Interviewer: The target is the protein component of ribonuclease P from Candidatus Yanofskybacteria: MALPLKNRLKTERDFKNVFRKGKTVSSGLLFCKILQKELAASRFGFIVPARKFPLAVGRNKIKRILSEAVLAELPNIREGWDIIVGLQDKHKNREELIADLVKVLRKAGLIK

The starting design is an 86-residue minibinder: SSAKEELIEFVKEEMKQVEDDPKAYELLKRLLDKIKNNSLEEIKSAIEKYEENYGDYPHYISVLAMLKLDAGMLSPDEISFEEEED

The two are predicted to dock like this:
């Protein structure tokens, strides 16, 4: 099930804003850029660098795994943030990605 | 200010976040020097070479993502943009 529309970081302008102004936290395979905003639903965007993941289908699969993991954790994630989740190293399996997503969000202080 | 000046300021802000990581700091400093000393077109043509140095340095990945965005050089599905269908 995909993230609700209200929880998606969508536009190039919004991504640039988060990249430029956001704070960076990293843990394991993942990093995130986080930018606090007005009280509203948190929005998530994803980056999977082509250098380590040269096939588009592979990048789409990773984004889908991360998006589904965010959806599952959404009740536990604080509102009011724009967040980019990025993959900084190669994963071995889906479970490792999901575990590292929770870890990086917790390290960033975004878990209630 | 110019697009190049905005990029320089962005890299400087990323460097402040890694002052306690000499390896990450040095990689960003070298990238900053290249940005300062080259035209945007020269930077654009060298992006793949700069990309060889990322890895466990999310600030470097972030700067490269911004460069690739500004240059129109992102590979399909690198970033989760949503295309408006109208």
């Amino acid at each position: 099930m995909a993230l609700p529309l209200k929880n998606r970081l969508k536009t190039e302008r919004d991504f640039k804003n988060v990249f430029r102004k956001g704070k960076t936290v990293s843990s394991g395979l993942l990093f995130c850029k986080i930018l606090q905003k007005e009280l509203a639903a948190s929005r998530f965007g994803f980056i999977v660098p082509a250098r380590k993941f040269p096939l588009a289908v592979g990048r789409n699969k990773i984004k889908r795994i991360l998006s589904e993991a965010v959806l599952a954790e959404l009740p536990n994630i604080r509102e009011g943030w724009d967040i980019i989740v990025g993959l900084q190293d190669k994963h071995k399996n889906r479970e490792e990605l999901i575990a590292d997503l929770v870890k990086v969000l917790r390290k960033a202080g975004l878990i209630k | 200010s110019s697009a190049k000046e905005e990029l320089i300021e962005f890299v400087k802000e990323e460097m402040k976040q890694v002052e306690d990581d000499p390896k990450a700091y040095e990689l960003l400093k070298r990238l900053l020097d290249k940005i300062k000393n080259n035209s945007l077109e020269e930077i654009k043509s060298a992006i793949e070479k700069y990309e060889e140095n990322y890895g466990d340095y999310p600030h470097y990945i972030s700067v490269l993502a911004m460069l690739k965005l500004d240059a129109g050089m992102l590979s399909p599905d690198e970033i989760s943009f949503e295309e408006e269908e109208d």

How does it sit?

Designer: Binder helix 4 covers target F19 and F31, with helix 1 alongside. Helix 5 meets target F15, F46 and I47, then gives way to an acidic tail. Every structure here, and every verdict on binding, is computed rather than measured.

Interviewer: How do D56->N, F81->G and E83->D alter the interaction?

Designer: They are predicted to diminish it. Loop residue N56 removes a like-charge pairing with target D89, but G81 gives up the ring that lay on target T11 and F15, and D83 only grazes target R8. Neighboring I79, S80 and E82 also lose packing.

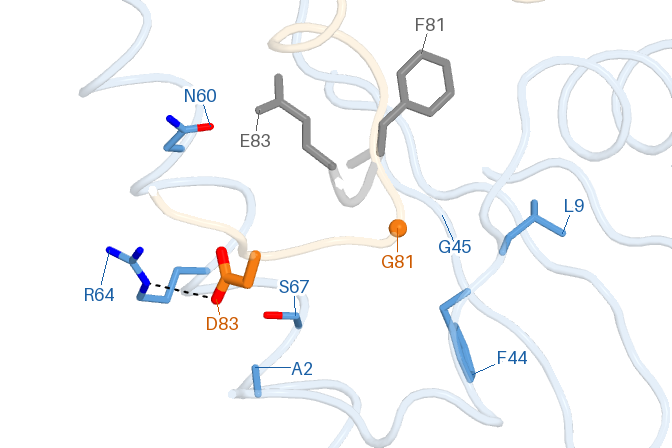
F81->G and E83->D near target L9, G45 and R64, with the old binder overlaid on the new pose: old side chains gray, new ones orange, target residues blue. In every panel, a dashed line is a polar contact in that particular model; the description keeps to bonds found in a majority of the models.

Interviewer: Does the mutant with E6->A, P58->R and M66->Q bind more tightly?

Designer: No, far less tightly in the prediction, with no reliable placement. Originally, E6 pairs with target R20, while helix 4's P58 and M66 cover target F31 and F19. Polar replacements probably suit those aromatic surfaces poorly.

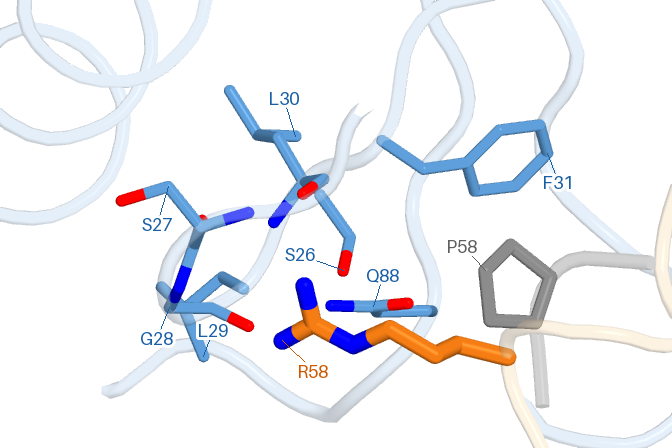
P58->R overlaid on the earlier pose, near target S26, F31 and Q88.

Interviewer: Do Y54->F, P76->K and E78->D make the association less stable?

Designer: Yes, it is computed to be less stable. F54 loses the tyrosine's contact with target R51. In helix 5, D78 loses the glutamate's hydrogen bonds to the backbone of target V48 and A50, and K76 merely brushes target K63.

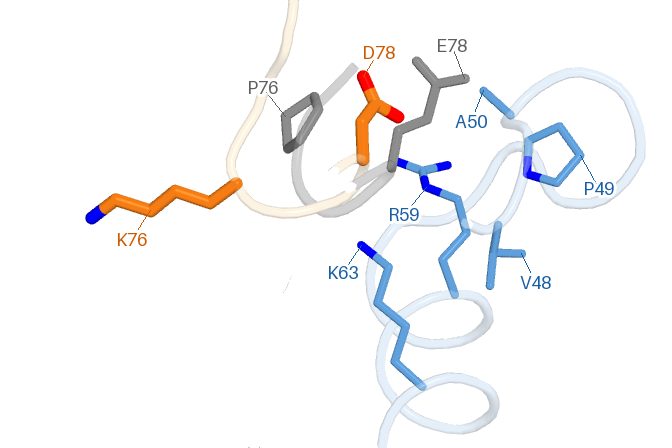
E78->D and P76->K near target V48, A50 and K63.

Interviewer: Could P58->A, I61->A and S80->D give a tighter hold?

Designer: No, the predicted hold stays similar, so the incumbent remains. A58 trades packing on target F31 for a backbone hydrogen bond to target Q88, while A61 still reaches that ring. D80 swaps backbone pairing with target F46 for a salt bridge to target K63. Gains and losses seem to cancel.

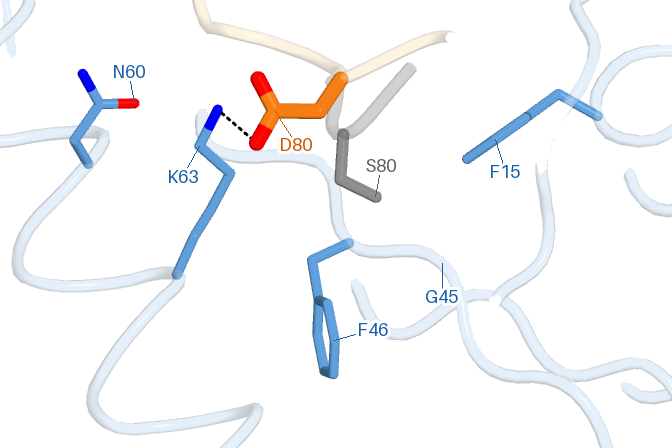
S80->D near target F46 and K63.

Interviewer: What do E14->D, E51->Y and E82->I do to the interaction?

Designer: They weaken it in the model. In helix 1, D14 loses the salt bridge to target K33, perhaps because aspartate is too short. Y51 preserves packing on target R51, but I82 leaves target R8.

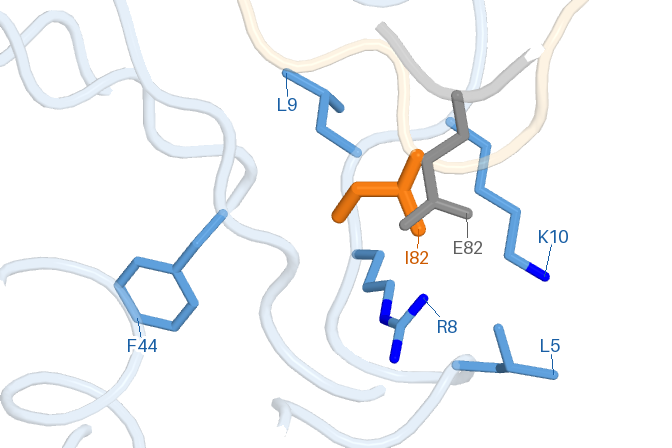
E82->I near target R8 and K10.

Interviewer: Is binding tighter with S45->G, E51->D and I79->M?

Designer: Yes, tighter as predicted, and this mutant becomes the incumbent. M79 keeps isoleucine's contacts with target F15 and I47, adds target F19, and hydrogen-bonds through its backbone to target K63. A longer, flexible side chain plausibly fills that hydrophobic patch better. But in helix 3, where G45 makes no steady contact, D51 also gains a hydrogen bond to target R51, so the credit is uncertain.

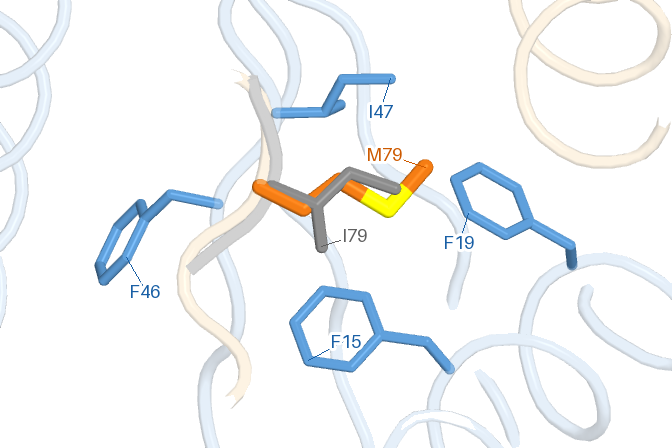
I79->M among target F15, F19 and I47.

Interviewer: Do D56->E, S75->Q and S80->F destabilize the association?

Designer: Yes, the predicted loss is large. E56 moves clear of target D89, Q75 settles on target A50, and F80 keeps its backbone pairing with target F46 while touching more residues. Binder D77 loses hydrogen bonds to target N60 and K63 but gains one to R59. These contacts don't explain so large a drop.

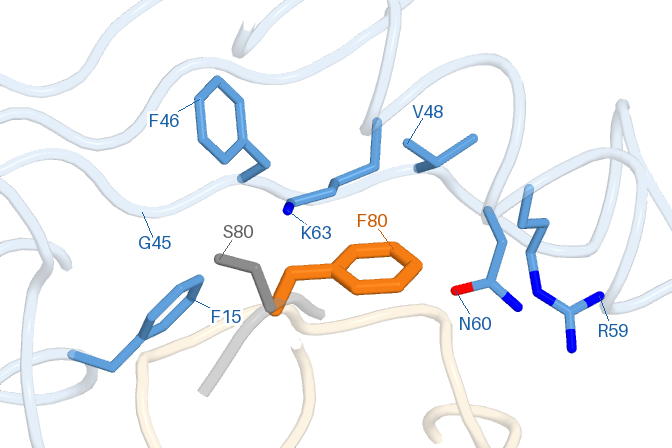
S80->F near target F46, N60 and K63.

Interviewer: Might Y54->W and E78->F tighten the hold?

Designer: No, the modelled hold is looser, and the pose shifts. W54 loses tyrosine's packing on target P49 and K52. F78, like the earlier aspartate, loses the hydrogen bonds to target V48 and A50, suggesting that glutamate helps seat helix 5 in this arrangement.

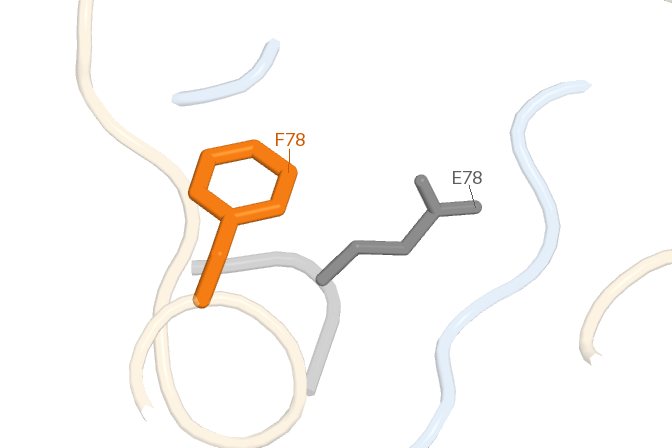
E78->F, with the old binder overlaid on the new pose and no target residue close enough to draw.

Interviewer: How do Q17->E and F81->G affect the interaction?

Designer: They are predicted to enhance it, and both carry forward. Position 17, in helix 1, grazes target T24 either way. G81 surrenders packing on target T11, E12 and F15, while binder D77 gains a salt bridge to target R59. Glycine may let the tail resettle, but it also appeared in a weaker mutant, so any benefit depends on context.

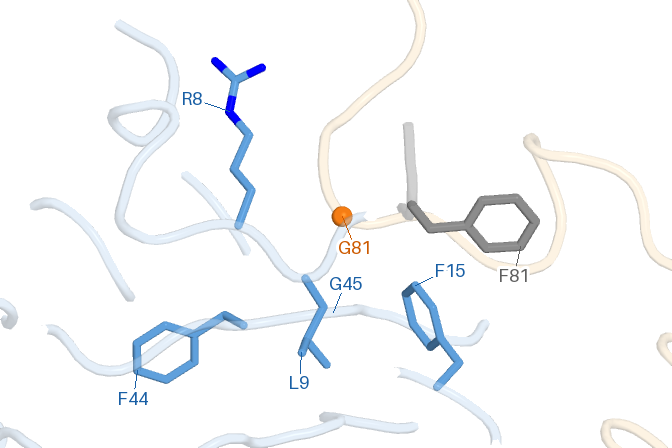
F81->G near target L9, F15 and G45, with the old binder overlaid on the new pose.

Interviewer: Does the mutant with E14->Q, S75->A and P76->K bind more tightly than the incumbent?

Designer: No, less tightly by prediction. Q14 reduces the salt bridge with target K33 to a hydrogen bond, and K76 loses proline's backbone bond to target K63. A75 changes little. Both replacements at 14 occur in weaker mutants, hinting that reach and charge each matter.

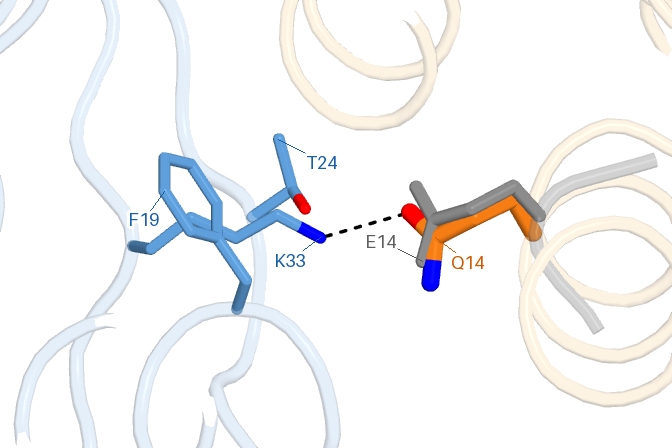
E14->Q near target T24 and K33.

Interviewer: Is the association less stable with E17->H, E82->D and E84->D?

Designer: Yes, far less stable in the model. H17 drifts off target T24. In the tail, D82 loses the salt bridge to target R8, and D84 leaves target N60. The charges are unchanged there, so shorter reach may be responsible.

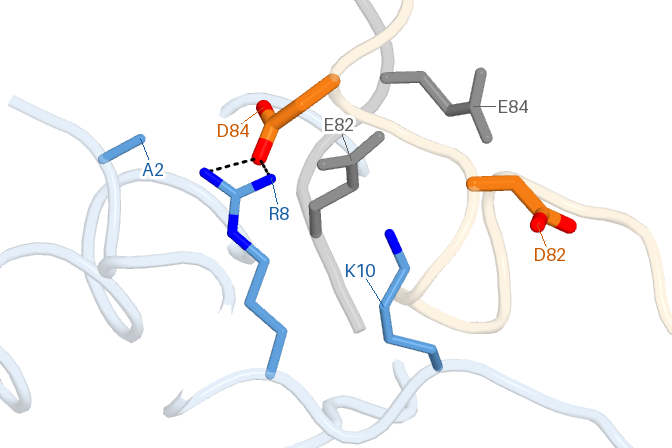
E84->D and E82->D near target A2, R8 and K10, with the old binder overlaid on the new pose.

Interviewer: Could P58->W and D70->P strengthen the hold?

Designer: No, the computed hold is far looser, and no dependable pose emerges. Tryptophan may crowd target T24 and F31, where P58 sits. Proline at 70 removes the charge that pairs with target K16 and could distort helix 4.

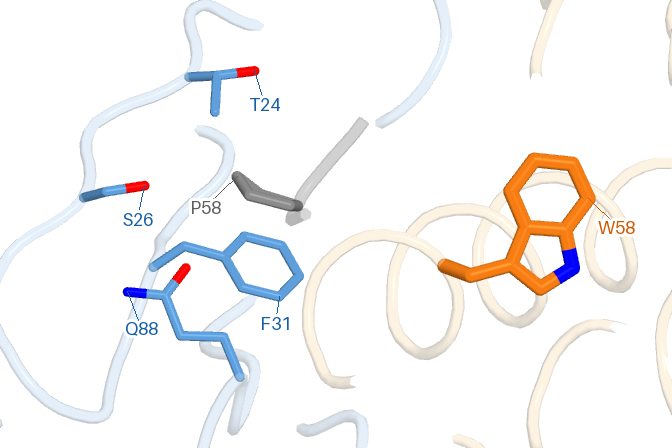
P58->W overlaid on the earlier pose, near target T24, S26 and F31.

Interviewer: What happens to the interaction with P58->I and L69->I?

Designer: It is predicted to weaken. I69 keeps leucine's contacts with target E12 and K16, but I58 loses target F31, and binder E14 loses its salt bridge. With alanine tolerated and every larger replacement in a weaker mutant, position 58 seems to need something small.

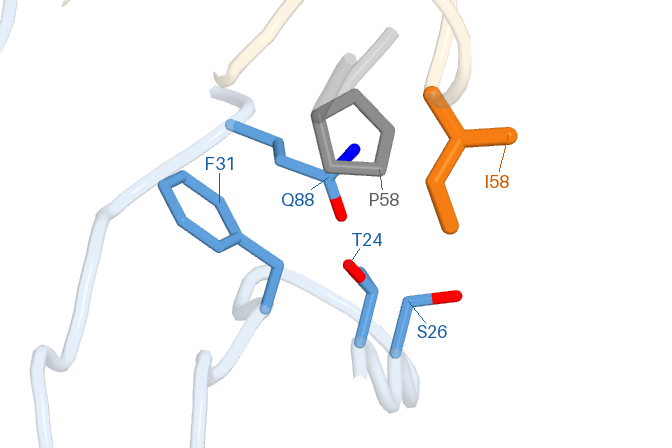
P58->I near target T24 and F31.

Interviewer: Do A65->K, P76->S and E83->K make binding tighter?

Designer: No, predicted binding is far weaker, and the placement is uncertain. In the incumbent, A65 rests on target F19, P76 hydrogen-bonds to target K63, and E83 lies against target R64. Lysines would probably put charge on a hydrophobic patch and beside a positive residue.

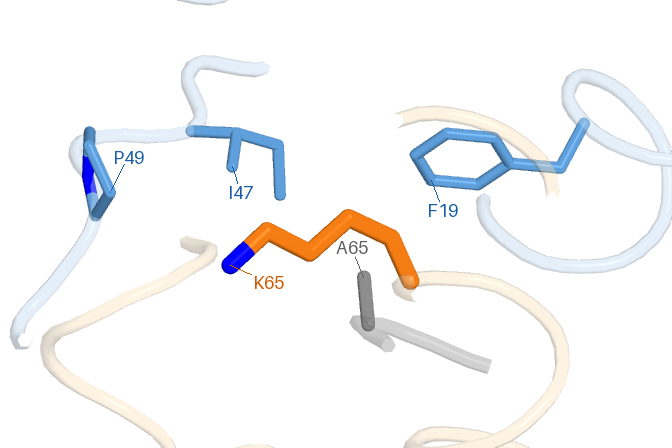
A65->K near target F19, I47 and P49.

Interviewer: Do I43->L, E84->Q and D86->Q make the association less stable?

Designer: No, it is computed to be more stable, giving a new incumbent. Positions 43 and 86 make no steady contact before or after, and Q84 leaves target N60. The pose shifts: binder L69 gains target F19, and P76 moves onto target T11 and E12, while D77 loses its salt bridge. Any benefit is probably indirect.

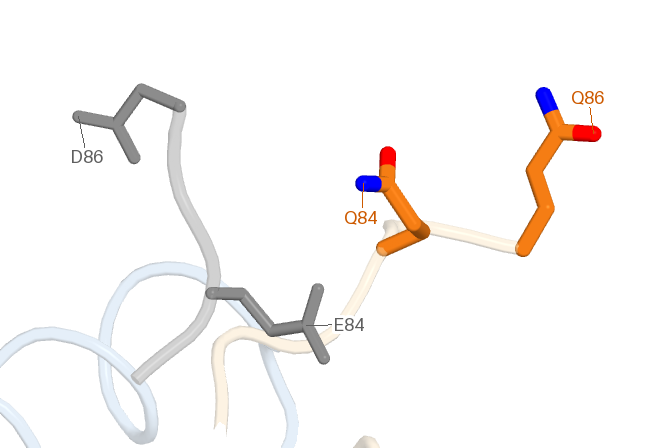
E84->Q and D86->Q, with the old binder overlaid on the new pose and no target residue close enough to draw.

Interviewer: Could E83->D and E85->D give a tighter hold?

Designer: No, a looser one is expected. D83 exchanges salt bridges to target R59 and K63 for a hydrogen bond to target S67, and D85 leaves target A56 and V57. The pose shifts, and binder L69 loses target F19. Again, aspartate may lack the reach.

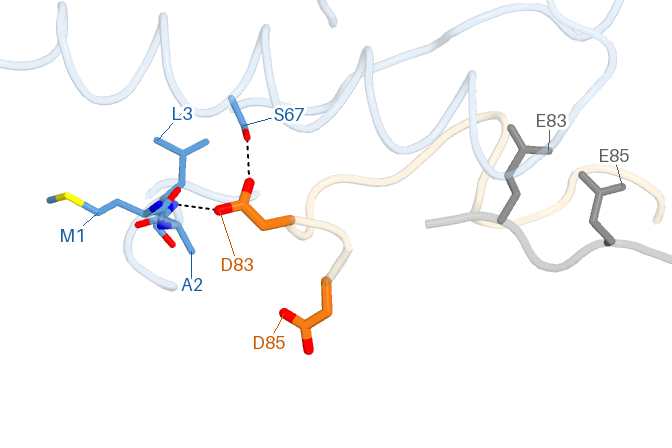
E83->D and E85->D near target M1, A2 and S67, with the old binder overlaid on the new pose.

Interviewer: Which design is best overall?

Designer: The one combining Q17->E, I43->L, S45->G, E51->D, I79->M, F81->G, E84->Q and D86->Q: SSAKEELIEFVKEEMKEVEDDPKAYELLKRLLDKIKNNSLEELKGAIEKYDENYGDYPHYISVLAMLKLDAGMLSPDEMSGEEQEQ

It is predicted to bind far better than the start, with a confidently modelled interface.

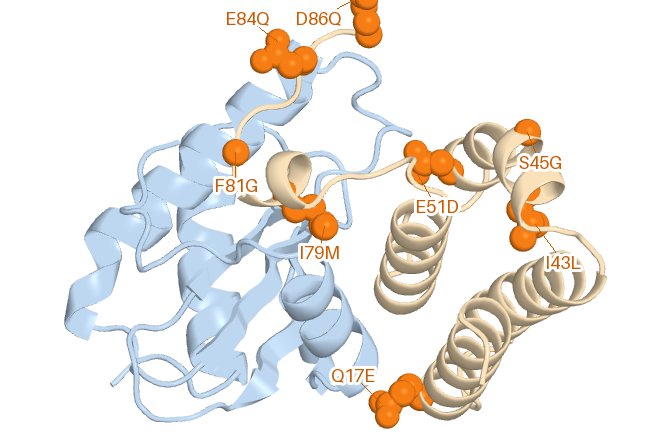
The final complex, with the target pale blue, the binder pale orange and changed side chains as orange spheres.

Interviewer: What does this target want from a binder?

Designer: No change appears alone, so individual preferences are inferences. The predictions favor hydrophobic cover for target F15, F19 and F31, supplied by binder F10, I61, A65, M66, L69, P76 and M79, with a small residue at 58. Around that core, they favor acids facing the target's positive residues: binder E14 to K33, D56 to R51 and K52, D70 to K16, E82 to R64, and E83 to R59 and K63. They disfavor bulk at 58 or 80, lysine at 65, 76 or 83, proline at 70, and shortening the interface glutamates at 14, 78, 82, 83 and 85 to aspartate.